Designing a minibinder for the acetylase RimI

The target is ribosomal protein S18 acetylase RimI from Bacillota, or possibly one domain of it: MFEILPFEAARRDDAIFCLLTAQNHLGRIPKLNEDLLDIKKFYFDKGDMFWLAVSDADRVVGMLGTQTVAPSDMWLKRLYILPDFKRNGIASSLLSVAEIFAHSRNITKIHTRFADDYKEAHFFYLARGFQPCEHENGLQHFVKILV

The starting binder has 94 residues: MSKEKTMEVRDEEGKEVEFTINVSELESAKELLKEIAEEAEKETGEDFSVDTSKMSYEDISEKLREYSDKLFSKVANQALLTFIFLVLYYLREL

Predicted structure:
Amino acid sequence: MFEILPFEAARRDDAIFCLLTAQNHLGRIPKLNEDLLDIKKFYFDKGDMFWLAVSDADRVVGMLGTQTVAPSDMWLKRLYILPDFKRNGIASSLLSVAEIFAHSRNITKIHTRFADDYKEAHFFYLARGFQPCEHENGLQHFVKILV
Amino acid sequence: MSKEKTMEVRDEEGKEVEFTINVSELESAKELLKEIAEEAEKETGEDFSVDTSKMSYEDISEKLREYSDKLFSKVANQALLTFIFLVLYYLREL
Repeated sequence: MFEILPFEAARRDDAIFCLLTAQNHLGRIPKLNEDLLDIKKFYFDKGDMFWLAVSDADRVVGMLGTQTVAPSDMWLKRLYILPDFKRNGIASSLLSVAEIFAHSRNITKIHTRFADDYKEAHFFYLARGFQPCEHENGLQHFVKILV
Repeated sequence: MSKEKTMEVRDEEGKEVEFTINVSELESAKELLKEIAEEAEKETGEDFSVDTSKMSYEDISEKLREYSDKLFSKVANQALLTFIFLVLYYLREL
């Protein structure tokens, strides 16, 4: 059981742990970037959002942020789920709130990019109406057209 | 209820390094903080010395956050930053 909430400063350490652990599980070198240290500055202050999935144990188990790059184009950022909580509908729930937000902002295209060998992400996004468009430098770009 | 947590984390060269964390006793948490301080000094050449003798768990958590901020601005060691947040995670479970 989990709940989707906007980011809160009190949950920053948990969110950072979730990100680093998820990256490590995916076979990536864990890396903390400046945006996770100041979610308000890099997301909310720019008119974007950052959501957390919070478990019944009051711990962060997933996250997703947005980056609006043009009046009608929005990128998904930082979609990470703790390994032990995968396949529980968390990523789908996070994406749903991001799509509602996109509609409220008259976004017509939602973008994401992930490593070519990340098959789980490939199937996840295809199942939810994203389509491949570009493939470059080991990264697959997917786009969903909102109607 | 395990008192000891183990996690394999990829370092900057892509090699898996095993971290073992035990914060179930205050003195063990103090030892972890001193180990982190020592490694941070080694990586950055800056002073991270700390007197743990009267620290509470909350004091340890606050110091670790301070260290993460200093280390992040140095862009020195992502594996060490990862370790700091693993320790912070398990400290919150207390």

The site on the target has a hydrophobic patch made of I16, F17, L20, L32 and L37. It also includes the charged residues R12, D13, D14, D58 and R59, along with N24 and the loop from G27 to N33. The binder meets it with its first strand and its second and third helices.

All structures and binding effects here are predictions, as none of these binders has been made or tested. Each round applies substitutions to the parent sequence, meaning the best design so far.

Round 1. What do M7T, Q78Y and F85W do together? Binder M7 has no lasting contact, Q78 lies against target K31 and hydrogen-bonds to the L32 backbone, and F85 rests on target D13, I16 and L20.

Result: Predicted affinity decreases sharply, and the parent sequence stays. Y78 loses the hydrogen bond, W85 trades target L20 for F17 and L32, and T7 grazes target P30. The binder shifts and its strand loses the backbone hydrogen bonds to target N24, perhaps because the larger rings do not fit the original arrangement.

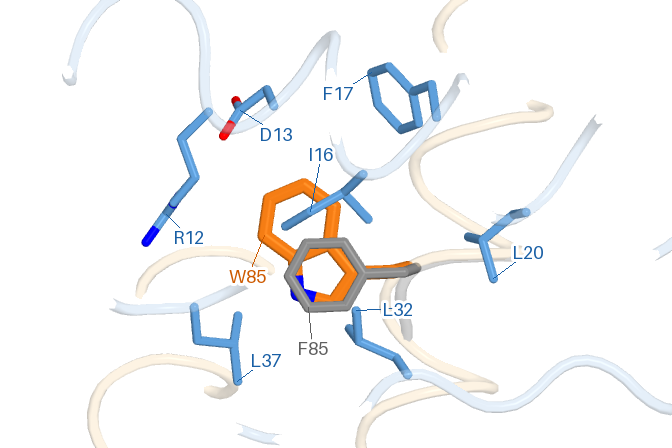
F85W is shown near target I16, F17, L20 and L32, with the old side chain gray, the new one orange and target residues blue. In every panel, a dashed line is a polar contact in that particular model; the discussion ignores those that don't recur across predictions.

Round 2. How does the binder fare with D11V and Y89Q? Its D11 brushes target I29, while Y89 lies against target F17 and R59 and makes a backbone hydrogen bond to the latter.

Result: The predicted effect is strongly negative. The binder cannot be placed reliably, so its new contacts are unknown. Losing the aromatic ring beside target F17 is a plausible cause.

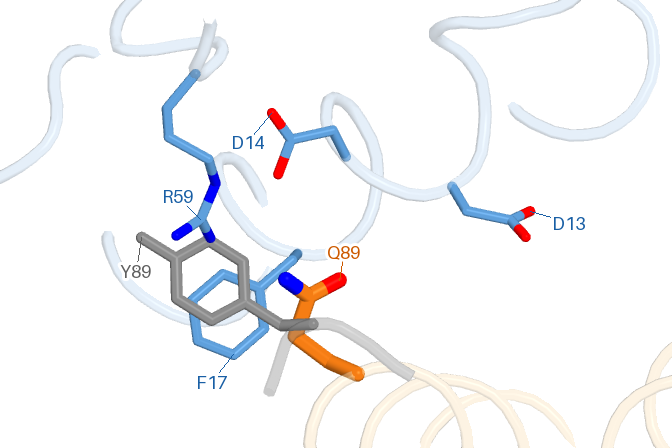
Y89Q is shown with target D13, D14, F17 and R59.

Round 3. What follows from M7F and R65E? Binder M7 has no regular partner, and R65, on helix 2, forms a salt bridge with target D13.

Result: This variant is expected to be a much weaker binder. F7 reaches target P30, but E65 loses contact, and the binder shifts out of its backbone bonds to target N24. Target D13 probably repels the glutamate.

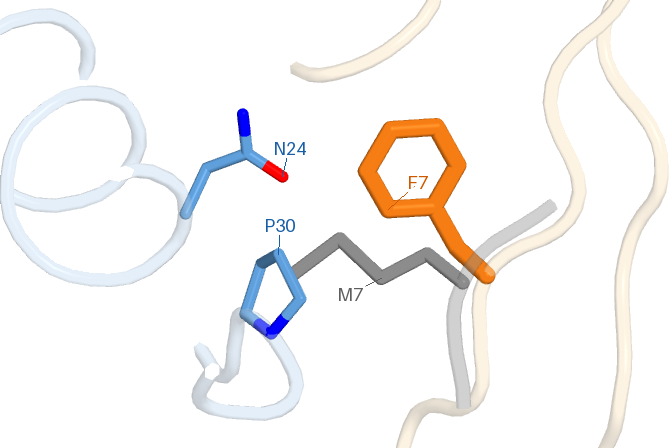
M7F is shown with target N24 and P30.

Round 4. What about D11E, T82G and R92L? Binder D11 grazes target I29, and T82 sits on target L20. Binder R92 forms salt bridges with target D14 and D58 and bonds to the D58 backbone, despite nearby target arginines.

Result: The set is predicted to impair binding greatly, and no dependable complex emerges. Leucine cannot pair with the acids, and glycine may loosen helix 3, so either could be responsible.

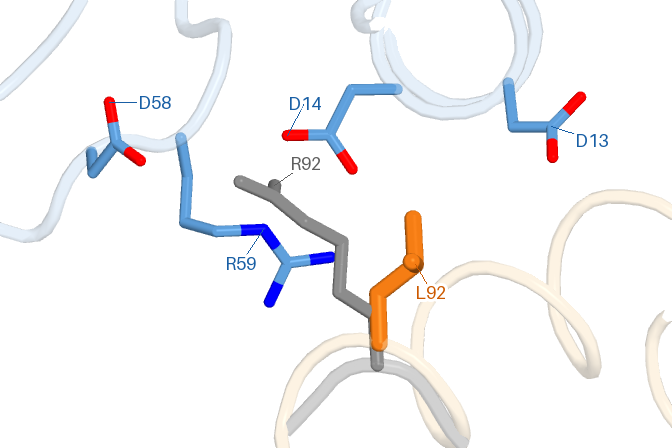
R92L is overlaid on the parent complex beside target D14, D58 and R59.

Round 5. Do K5Y and L81I make a difference? Neither K5, on the binder's first strand, nor L81, on helix 3, touches the target consistently.

Result: Predicted affinity increases, and both substitutions enter the parent sequence. Y5 still has no stable contact, but I81 now rests against target L32. Isoleucine's branching may suit that hydrophobic surface, though an indirect contribution from Y5 is possible.

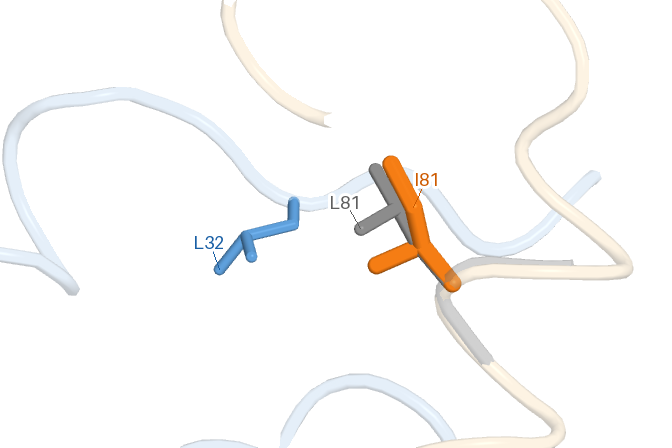
L81I is shown with target L32.

Round 6. What happens with I81L, T82I and F85Y? Binder I81 contacts target L32, T82 contacts target L20, and F85 covers target D13, I16 and L20.

Result: The predicted effect is negative, so the parent sequence is kept. I82 adds target P30 and Y85 keeps the same partners, but L81 only skims target L32. Undoing the isoleucine fit may explain the loss, as may bringing a hydroxyl to the hydrophobic patch.

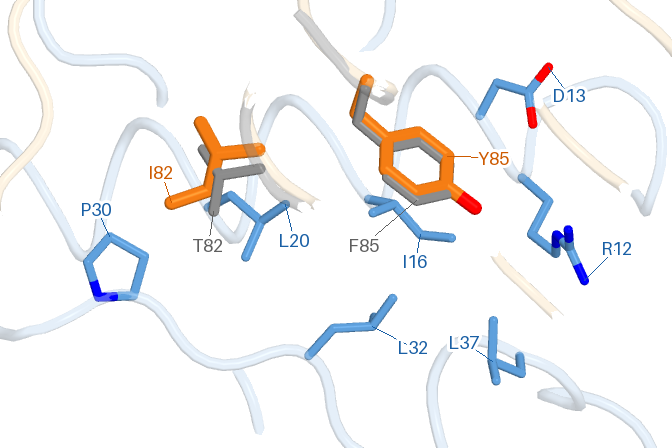
F85Y and T82I are shown with target D13, I16, L20 and P30.

Round 7. How do R10A, R65A and L88F play out? Binder R10 makes a backbone hydrogen bond to target N24, bonds to the G27 backbone and lies along G27 and I29. Binder R65 pairs with target D13, which L88 touches lightly.

Result: Predicted affinity decreases steeply, with no trustworthy placement of the binder. Trimming both arginines to alanine probably removes anchors at separate parts of the site.

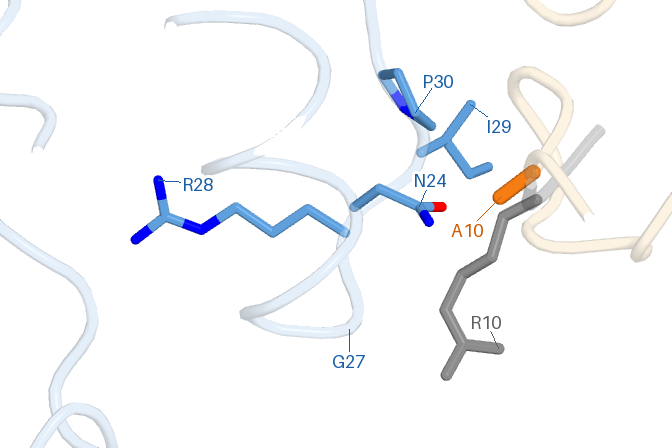
R10A is overlaid on the parent complex near target N24, G27 and I29.

Round 8. What comes of L88R and R92P? Binder L88 brushes target D13, and R92 bridges to target D14 and D58.

Result: The pair is predicted to impair binding severely. R88 gains a salt bridge to target D13, but P92 makes no lasting contact, and Y89 loses its backbone bond to target R59. The new bridge apparently cannot replace the old ones, and proline may distort the end of the helix.

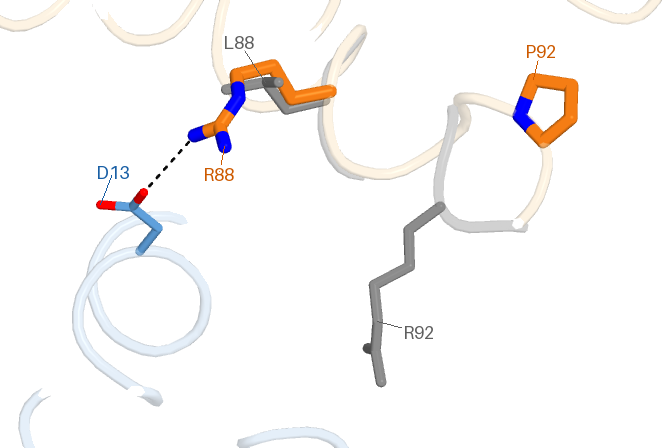
R92P and L88R are shown with target D13.

Round 9. Where do F72D, L86F and E93M lead? Binder F72 lies against target L32, N33, E34 and L37, while L86 meets target F17 and E93 forms a salt bridge with target R59.

Result: A far weaker binder is expected, and its position is uncertain. Likely causes include placing an aspartate near the target's leucines and acidic E34, and removing the charge that pairs with target R59.

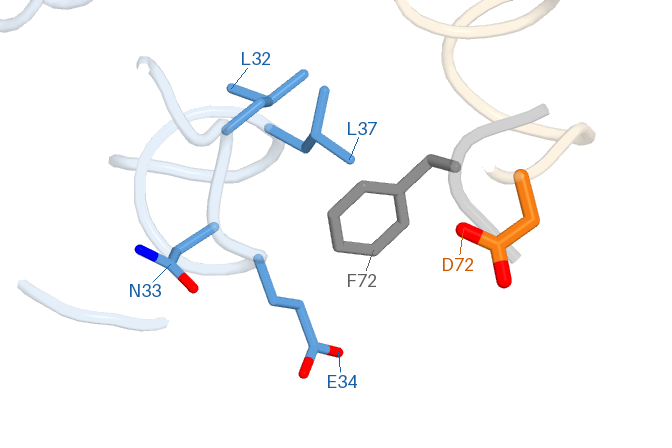
F72D is overlaid on the parent complex beside target L32, N33, E34 and L37.

Round 10. What is the effect of R10L with F72T? Binder R10 holds target N24, G27 and I29, and F72 covers target L32 to E34 as well as L37.

Result: The predicted effect is large and negative. L10 contacts target I29 and K31 without the former hydrogen bonds, T72 only grazes target L37, and the binder shifts. Leucine lacks arginine's polar tip, and threonine seems too small to stand in for the ring.

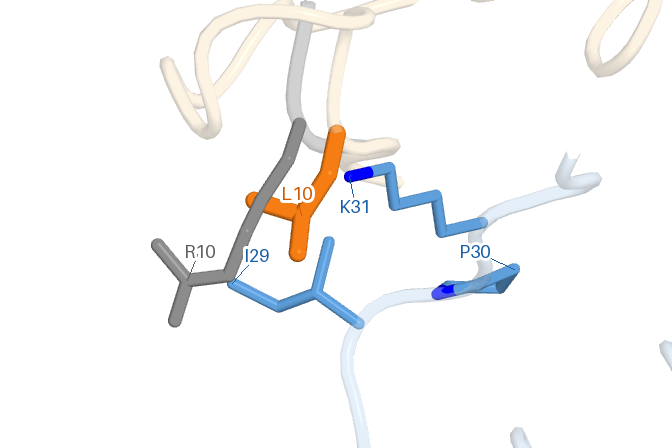
R10L is shown with target I29, P30 and K31.

Round 11. How about D11N and E93D? Binder D11 skims target I29, and E93 pairs with target R59.

Result: These substitutions are predicted to improve binding and are carried forward. N11 still skims the same residue and D93 keeps the salt bridge, so the contacts do not explain the gain.

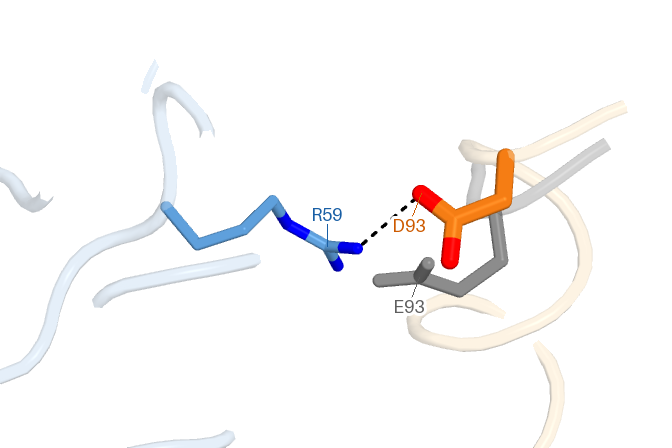
E93D is shown with target R59.

Round 12. What do M55L and F85A bring? Binder M55 is a loop residue without a regular target partner, while F85 rests on target D13, I16 and L20.

Result: Predicted affinity decreases, and the parent sequence stands. L55 stays out of contact, A85 meets target F17 instead of the ring's partners, and binder D69 gains a salt bridge to target R12. Lost hydrophobic coverage may be the cost in this setting, although M55L could also matter.

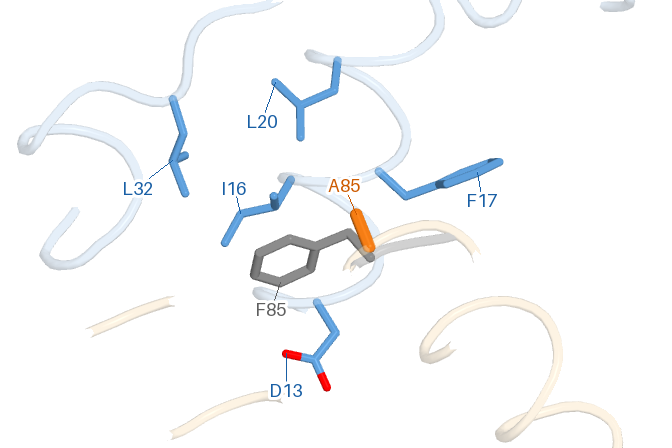
F85A is shown with target D13, I16, F17 and L20.

Round 13. What if F85A comes with S68I and L86M? Binder F85 covers target D13, I16 and L20 as before, S68 has no consistent contact, and L86 lies on target F17.

Result: This design is expected to be a stronger binder and becomes the parent sequence. A85 lightly touches target I16, F17 and L20, I68 brushes target L32 and L37, and M86 keeps target F17. Binder Y89 adds target D14. D69 again bridges to target R12, so that bridge alone cannot explain the difference from round 12. I68 or M86 may compensate for the missing ring, but neither is tried alone.

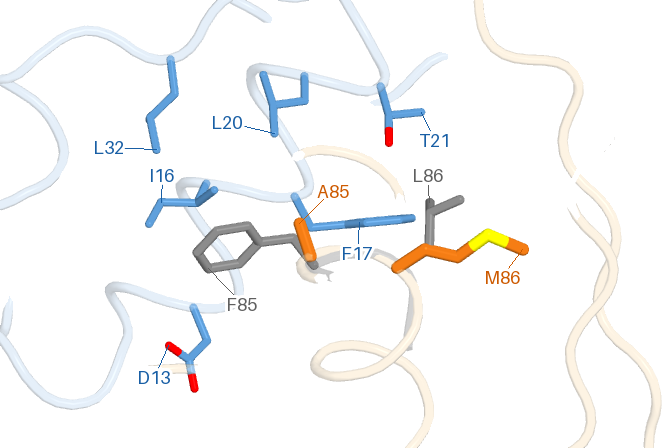
F85A and L86M are shown with target I16, F17, L20 and T21.

Round 14. How does the design respond to E8Q, E12R and Y89L? Binder E8 makes a backbone hydrogen bond to target N24, E12 grazes target I29, and Y89 contacts target D14, F17 and R59.

Result: Predicted affinity decreases greatly. Q8 only brushes target I29 and P30, the new arginine finds no partner, and L89 retains just target F17. The binder shifts, and R10 loses its hydrogen bonds too. Both the strand and helix 3 seem disturbed, so no single substitution can be blamed.

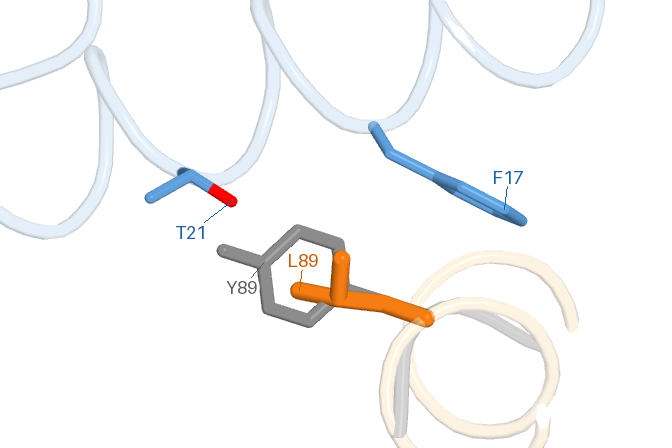
Y89L is shown with target F17 and T21.

Round 15. What happens with R10S, R92N and D93Q? Binder R10 bonds to target N24 and G27, R92 pairs with target D14 and D58, and D93 pairs with target R59.

Result: The set is predicted to impair binding heavily, leaving no reliable model of the complex, and is not kept. Neutral side chains cannot form those salt bridges, and serine probably falls short of the target loop.

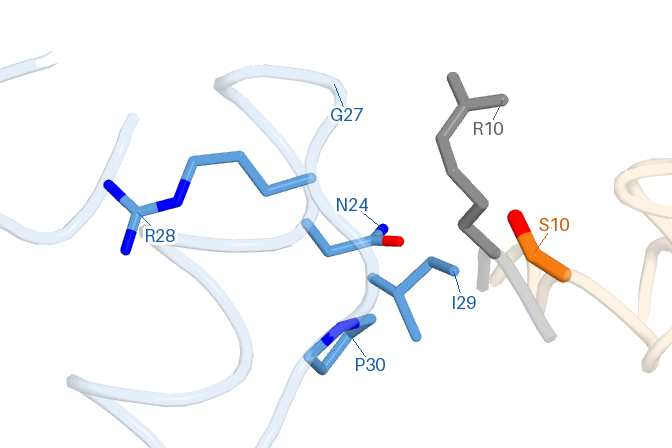
R10S is overlaid on the parent complex near target N24, G27 and I29.

The best design is the one from round 13, which carries K5Y, D11N, S68I, L81I, F85A, L86M and E93D. It is expected to be a much stronger binder than the starting design, and its interface is modelled with confidence.

Its sequence is: MSKEYTMEVRNEEGKEVEFTINVSELESAKELLKEIAEEAEKETGEDFSVDTSKMSYEDISEKLREYIDKLFSKVANQALITFIAMVLYYLRDL

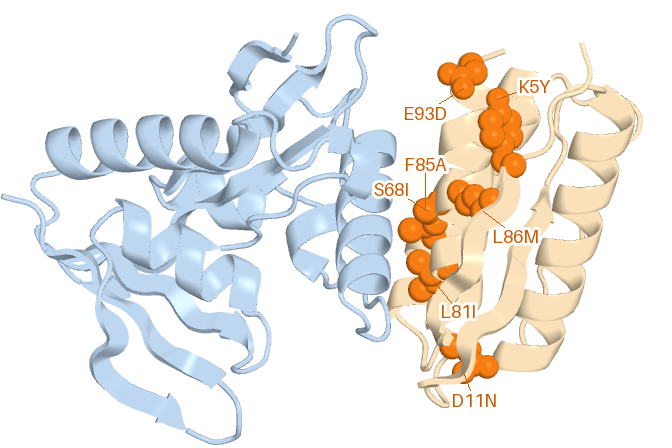
The final complex is shown with the target pale blue, the binder pale orange and side chains that differ from the start as orange spheres.

The predictions favor a binder that matches the target's charges: R65 against target D13, D69 against target R12, R92 against target D14 and D58, and an acid at position 93 against target R59. On the strand, they favor backbone hydrogen bonds from E8 and R10 to target N24, with the arginine extending along target G27 and I29. Polar Q78 holds the backbone of target L32.

Around the hydrophobic patch, they favor aromatic F72 by target L32 and L37, aromatic Y89 by target F17 and R59, branched I81 on target L32, T82 on target L20 and flexible M86 on target F17. Position 85 can be as small as alanine when I68 and M86 accompany it, while neither variant with a larger side chain there improves predicted binding.

Because substitutions always come in groups, these individual preferences are inferences. Taken together, the predictions argue against replacing the binder's arginines at 10, 65 and 92, removing its rings at 72 and 89, or putting glycine or proline into helix 3.